The target is a DUF59 domain-containing protein from Actinomycetota.

Target sequence: MAENVTLTTKGSGDSESEDQEIIGIVWSTLSQVYDPELGIDLVSLGLIYDVSKDGDTVNIKMTLTTPGCPASENLPDMAQLSVSFALKDRAKVNLDVVWDPPWDVSMMNPDTAMGLGF

Starting minibinder: SPEAALAADIAEFRRLAQRVVERRAREIGPGDPERIRRLREFFAQDFLNIAAFMVREFRRRNQ

Modelled complex:
């Protein structure tokens, strides 16, 4: 009886712990994907609007700094590929490019913005 | 070995990236060679960035 208190707590938290690990891997992976025009990673630029998990699917919402920019057209495909590879068969990845709200420089990580002189 | 497993993962990622590039290049078509060149350069650079990250993470875990 006394030795199983930890098991009860562990049992109730297992799927949340797996989801948090998966979401963490997604954020870490996206921080290694770089915008080719600015040379700054997607997370520091503030291009990743949401990462969530619903069942076996991770949903990513991202934007681009400029709609229709040829330099950035391949970012969504690369982000999708990189995250899908990092997760293997642990989750499916759905990545949507969204335009609302429009991106602006205030969405950058503050330390990154200061390094660029903003 | 852990080093061999890392090398295999990097090689697998490279093959997957090449398949995405080839599919996208077919969708773009031969009429826009500059767009295809940008596609190849972008994925090659991103592969190097991700591979470097995988090596750094491996070294950090095995310190």
């Amino acid at each position: 009886m006394a030795e199983n208190v930890t098991l009860t707590t562990k049992g109730s938290g297992d799927s949340e712990s797996e989801d948090q690990e998966i979401i963490g891997i997604v954020w870490s992976t996206l921080s290694q994907v770089y915008d080719p025009e600015l040379g700054i990673d997607l997370v520091s630029l503030g291009l990743i609007y949401d990462v969530s998990k619903d069942g076996d699917t991770v949903n990513i919402k991202m934007t681009l700094t400029t709609p229709g920019c040829p330099a950035s057209e391949n970012l969504p495909d690369m982000a999708q590929l990189s995250v899908s590879f990092a997760l293997k068969d642990r989750a499916k990845v759905n990545l949507d490019v969204v335009w609302d709200p429009p991106w602006d420089v205030s969405m950058m990580n503050p330390d990154t913005a200061m390094g660029l002189g903003f | 070995s852990p080093e061999a497993a890392l090398a295999a993962d990097i090689a697998e990622f490279r093959r997957l990236a090449q398949r995405v590039v080839e599919r996208r290049a077919r969708e773009i078509g031969p009429g826009d060679p500059e767009r295809i060149r940008r596609l190849r350069e972008f994925f090659a650079q991103d592969f190097l960035n991700i591979a470097a990250f995988m090596v750094r993470e491996f070294r950090r875990r095995n310190q």

The structures and binding changes described here were computed, not measured.

The first mutant was F13M, in helix 1 of the starting binder, which served as the baseline until something improved on it. F13 lay against the target's L81, S82 and F85. Introducing F13M lowered the predicted affinity. Methionine still reached L81 and F85 but lost S82, suggesting that a broad ring filled this spot better than a thin, flexible chain.

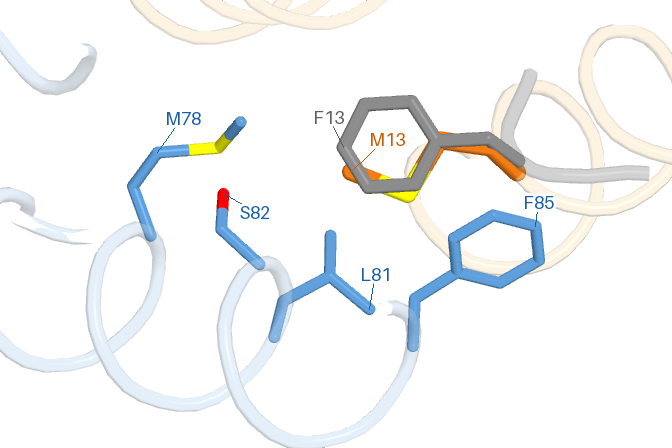
F13M beside the target's M78, L81, S82 and F85, with the old side chain in gray, the new one in orange and target residues in blue. Dashes in these pictures mark polar contacts in a single prediction; the discussion ignores those that don't recur across predictions.

D9E lengthened a helix 1 aspartate that touched the target's F85 and formed a salt bridge with its K88. The variant behaved in the model as a binder about equivalent to the baseline. Glutamate lost the bridge and only grazed F85. The binder's R38 gained a bridge to the target's E73, which may have compensated.

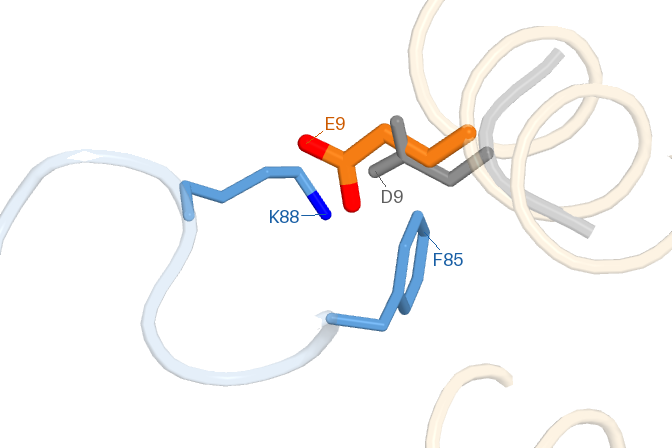
D9E with the target's F85 and K88.

D9R+R56E reversed the charge of that aspartate and of a helix 2 arginine that hydrogen-bonded to the target's Q32. Here is what the pair did: it lowered predicted affinity. R9 kept F85 but could not pair with the like-charged K88, and E56 made no lasting contact. Either change could have been responsible.

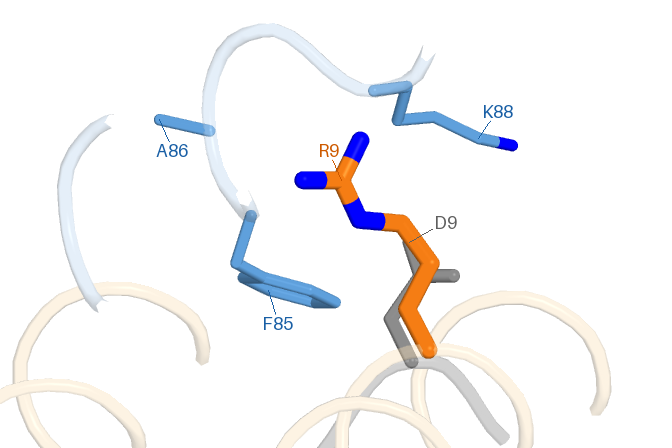
D9R with the target's F85, A86 and K88.

F13L+F43R replaced F13 along with F43, a helix 2 ring resting on the target's N74, M78 and L81. Introducing both sharply lowered predicted affinity, and the model could no longer place the binder reliably. Shrinking one ring while putting a charge against nonpolar side chains probably disrupted the core of the interface.

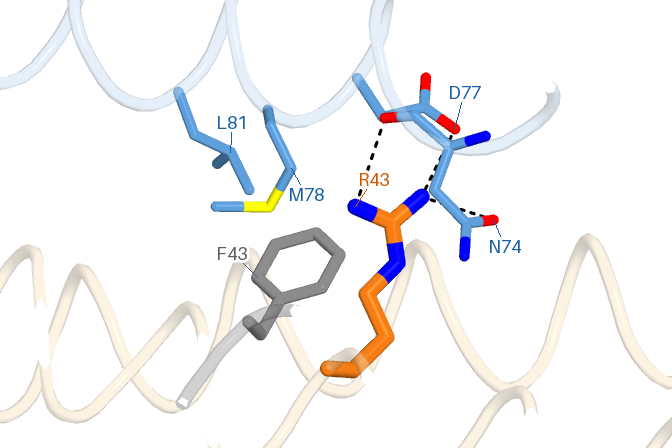
F43R with the target's N74, D77, M78 and L81.

R38Q neutralized a helix 2 arginine that only brushed the target's P70. This variant was predicted to bind about as well as the baseline. Glutamine made no persistent contact, so the position seemed to contribute little.

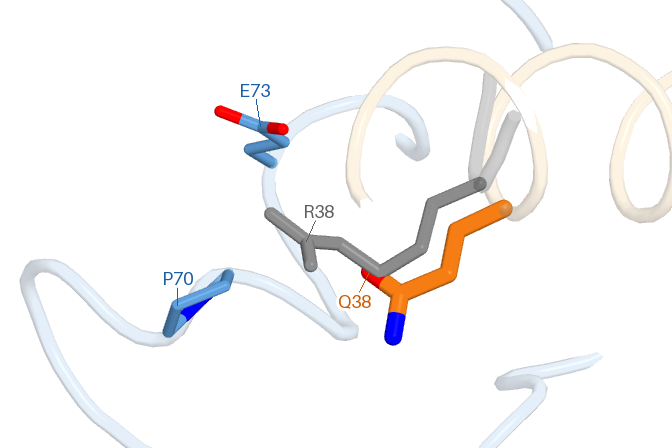
R38Q with the target's P70 and E73.

M54W enlarged a helix 2 side chain that leaned on the target's F85. Its effect was to lower computed affinity. Tryptophan still touched F85, but the binder's F42 lost the target's M78, and R56 lost its hydrogen bond to the target's Q32. The bulky ring may have nudged neighboring contacts out of place.

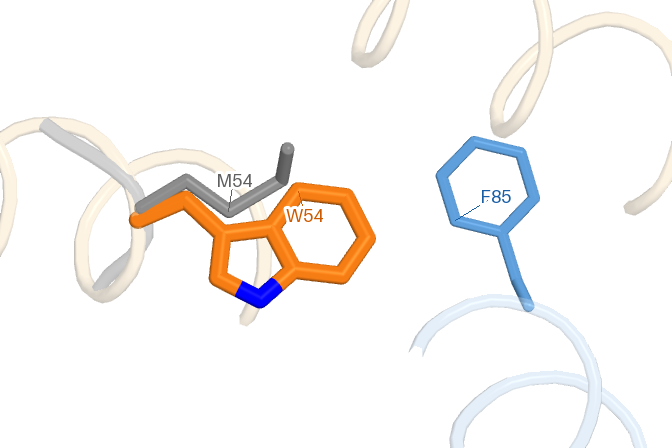
M54W with the target's F85.

E12P+R35K altered E12 in helix 1, which touched the target's F85 and paired with its K88, and R35 in helix 2, which paired with the target's E73. Introducing them greatly lowered predicted affinity and left no dependable model of the complex. Proline lacks a backbone NH and may have distorted the helix, though this mutant could not separate the two effects.

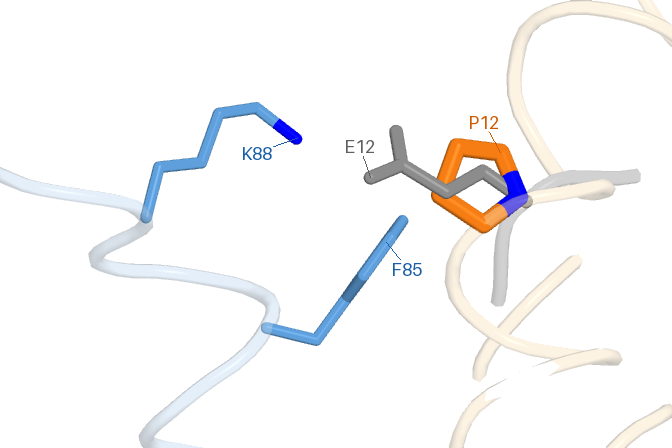
E12P with the target's F85 and K88.

I50V+F53Y changed two helix 2 residues: I50 sat against the target's Q32 and S82, and F53 against its S28 and Q32. The variant behaved as a compromised binder in the model. Tyrosine kept the ring's contacts, whereas the shorter valine hardly reached its partners. Looser packing was a plausible cause, but neither replacement was tested alone.

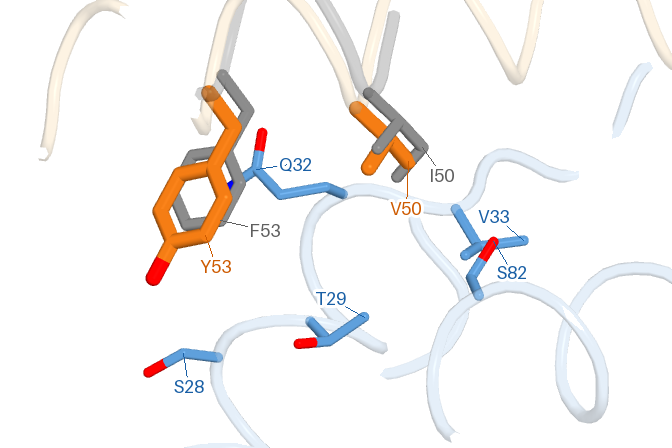
I50V+F53Y with the target's S28, T29, Q32, V33 and S82.

R35K was then tried by itself, at the binder's salt bridge to the target's E73. Here is what it did: it lowered predicted affinity. Lysine kept the bridge, so the contacts did not explain the loss. The drop was smaller than with E12P+R35K, suggesting that proline had added damage of its own.

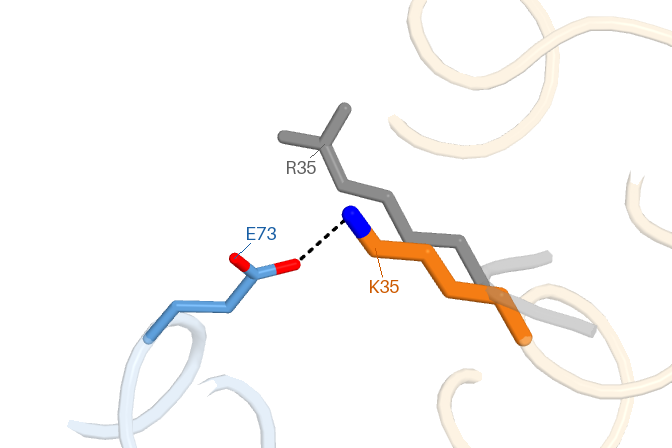
R35K with the target's E73.

N49W replaced a helix 2 asparagine lying against the target's Y34. Introducing tryptophan lowered the modelled affinity. It kept Y34, and the binder's D46 gained a hydrogen bond to that residue's backbone, but the binder's R24 and F43 both lost the target's N74. Accommodating the large ring perhaps cost more than it returned.

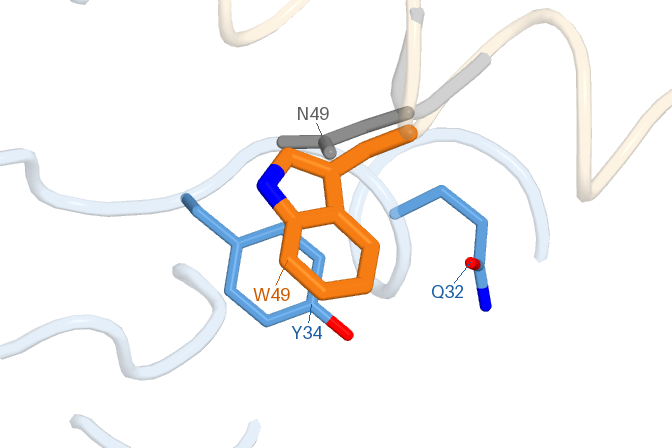
N49W with the target's Q32 and Y34.

L39M+F43Y changed helix 2 at L39, which skimmed the target's N74, and at F43, on its N74, M78 and L81. The variant behaved as a greatly improved binder in the model and became the baseline. The binder settled into a different position, with M39 on the target's P36 and Y43 on its P36, L75 and M78. In helix 1, L16, A17 and V20 picked up the target's L81, M78 and N74, respectively, while R24 lost its polar contacts with the target's N74 and D77. Better nonpolar packing probably outweighed those losses, although neither replacement could be credited separately.

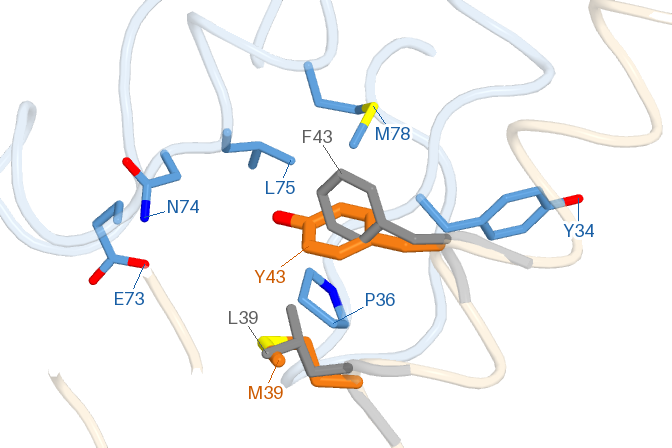
L39M+F43Y with the target's Y34, P36, E73, N74, L75 and M78, the old binder overlaid on the new pose.

R23N+R35E removed two arginines from this baseline. R23, in helix 1, hydrogen-bonded to the target's N74 and paired with its D77, while R35 now paired with the target's E37. The result was a steep fall in predicted affinity, with no trustworthy placement of the binder. Losing positive charges and adding a negative one probably suited this acidic surface poorly.

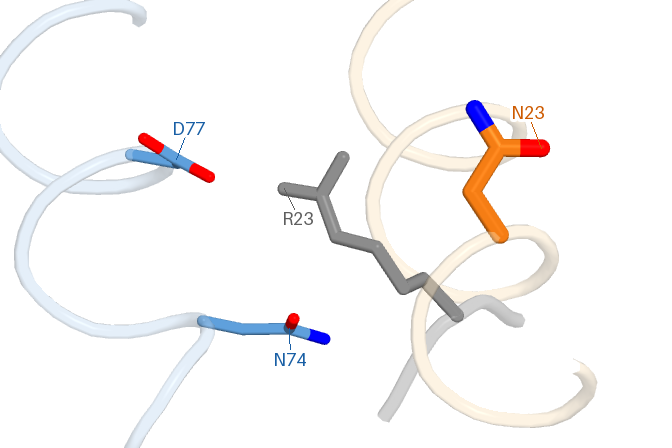
R23N with the target's N74 and D77.

D9E was tried again, with D9 now touching and forming a salt bridge to the target's K88. Introducing it this time sharply lowered predicted affinity. Glutamate only grazed the target's F85 and K88, the binder moved, and the new contacts of its L16, A17 and V20 disappeared. This arrangement apparently depended on D9 more than the original had, so a tolerated replacement need not stay tolerated.

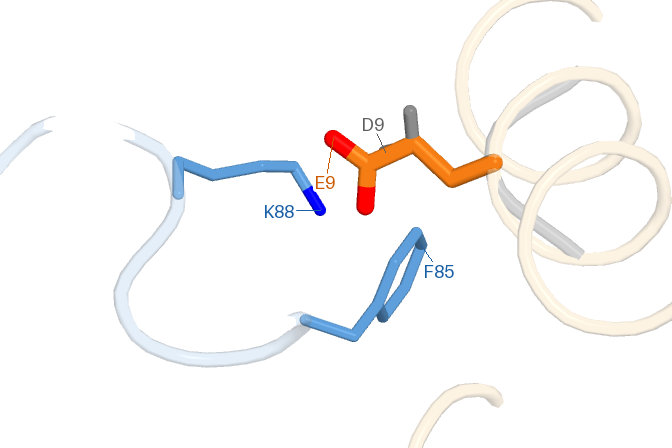
D9E with the target's F85 and K88, the old binder overlaid on the new pose.

L16I+E27Q changed helix 1 at L16, which rested on the target's L81 and F85, and at E27, which touched its S72. The variant behaved as a severely compromised binder in the model. Isoleucine kept only F85, glutamine had no stable partner, and the binder shifted. Isoleucine's branching near the backbone may have fitted poorly, but E27Q could also have contributed.

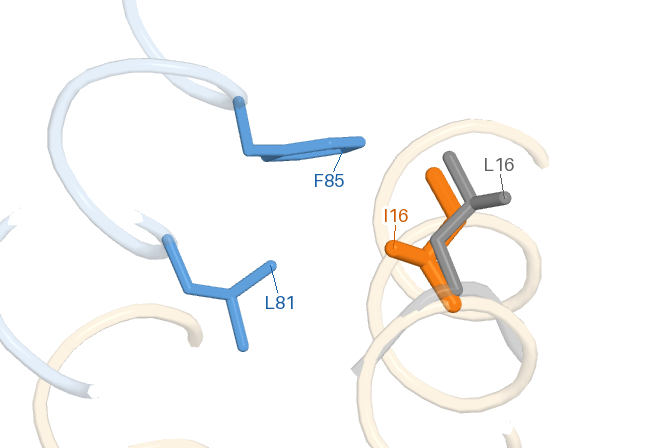
L16I with the target's L81 and F85, the old binder overlaid on the new pose.

D46Q replaced a helix 2 aspartate that touched the target's V33 and hydrogen-bonded to the backbone of its Y34. Here is what it did: it raised predicted affinity, making this mutant the baseline. Glutamine kept the hydrogen bond and reached the target's M78. The binder moved again, giving up some helix 1 contacts while its F13 gained M78 and its R35 regained the target's E73. A longer, neutral side chain probably suited the edge of the nonpolar patch better than a charged one.

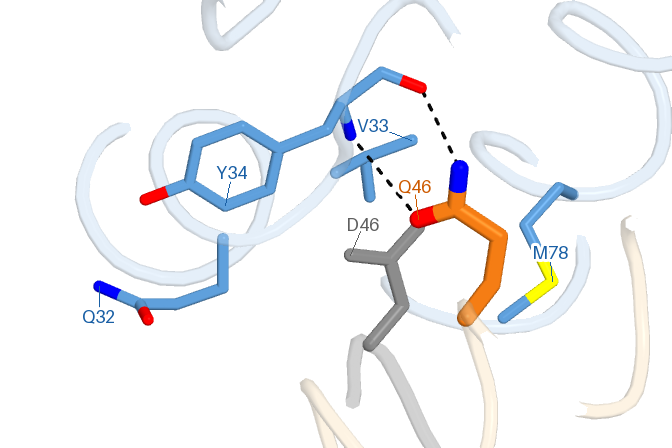
D46Q with the target's Q32, V33, Y34 and M78.

A17M extended a helix 1 alanine that now scarcely reached the target's L81. Introducing methionine raised predicted affinity, and it was carried forward. M17 lay against the target's M78 and L81, apparently filling space that alanine had left open, although the binder's F13 gave up M78 and the target's S82.

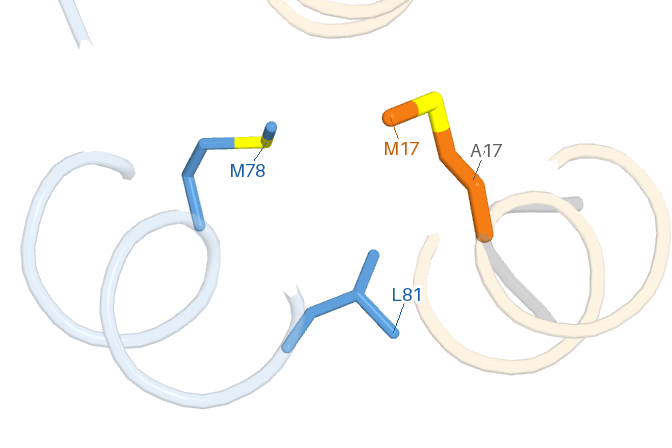
A17M with the target's M78 and L81.

E22R reversed a helix 1 charge that had no regular contact with the target. The variant behaved as a weaker binder in the model. Arginine made no lasting contact either, so the interface offered no explanation.

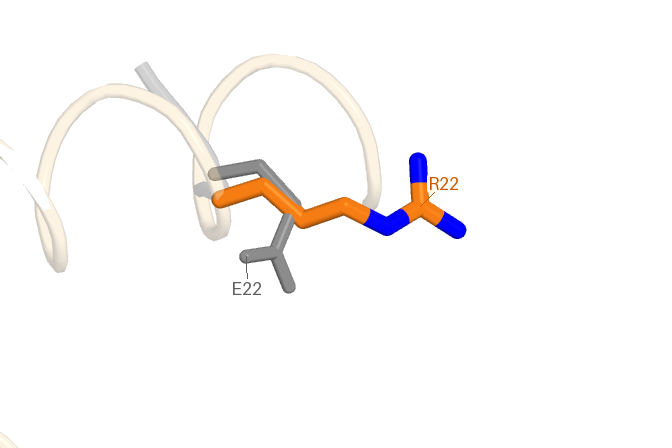
E22R, with no target residue near enough to be drawn.

The best design carried A17M+L39M+F43Y+D46Q. It was predicted to bind far better than the starting binder, with a confidently modelled interface.

Final sequence: SPEAALAADIAEFRRLMQRVVERRAREIGPGDPERIRRMREFYAQQFLNIAAFMVREFRRRNQ

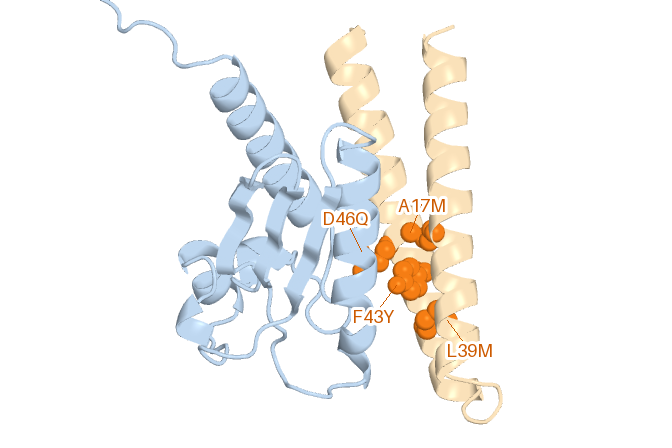
The final complex, with the target in pale blue, the binder in pale orange and the side chains that differ from the start as orange spheres.

The predictions favored a binder that covered the target's nonpolar P36, L75, M78, L81 and F85 with well-fitted side chains: aromatic rings at binder positions 13, 42 and 43, leucine at 16, and methionine at 17, 39 and 54. At the rim, they favored a neutral Q46 bonding to the backbone of the target's Y34, and keeping I50, F53 and R56 against its Q32. Binder arginines at 23, 24 and 35 met the target's acidic D77 and E73, and lysine was a poorer substitute at 35.

The predictions disfavored tryptophan at binder positions 49 and 54, methionine at 13 and arginine at 22, and made D9 safer left alone. Mutants that put proline in helix 1, a charge at 43 or an acid at 35 fared especially badly, though each carried a second replacement.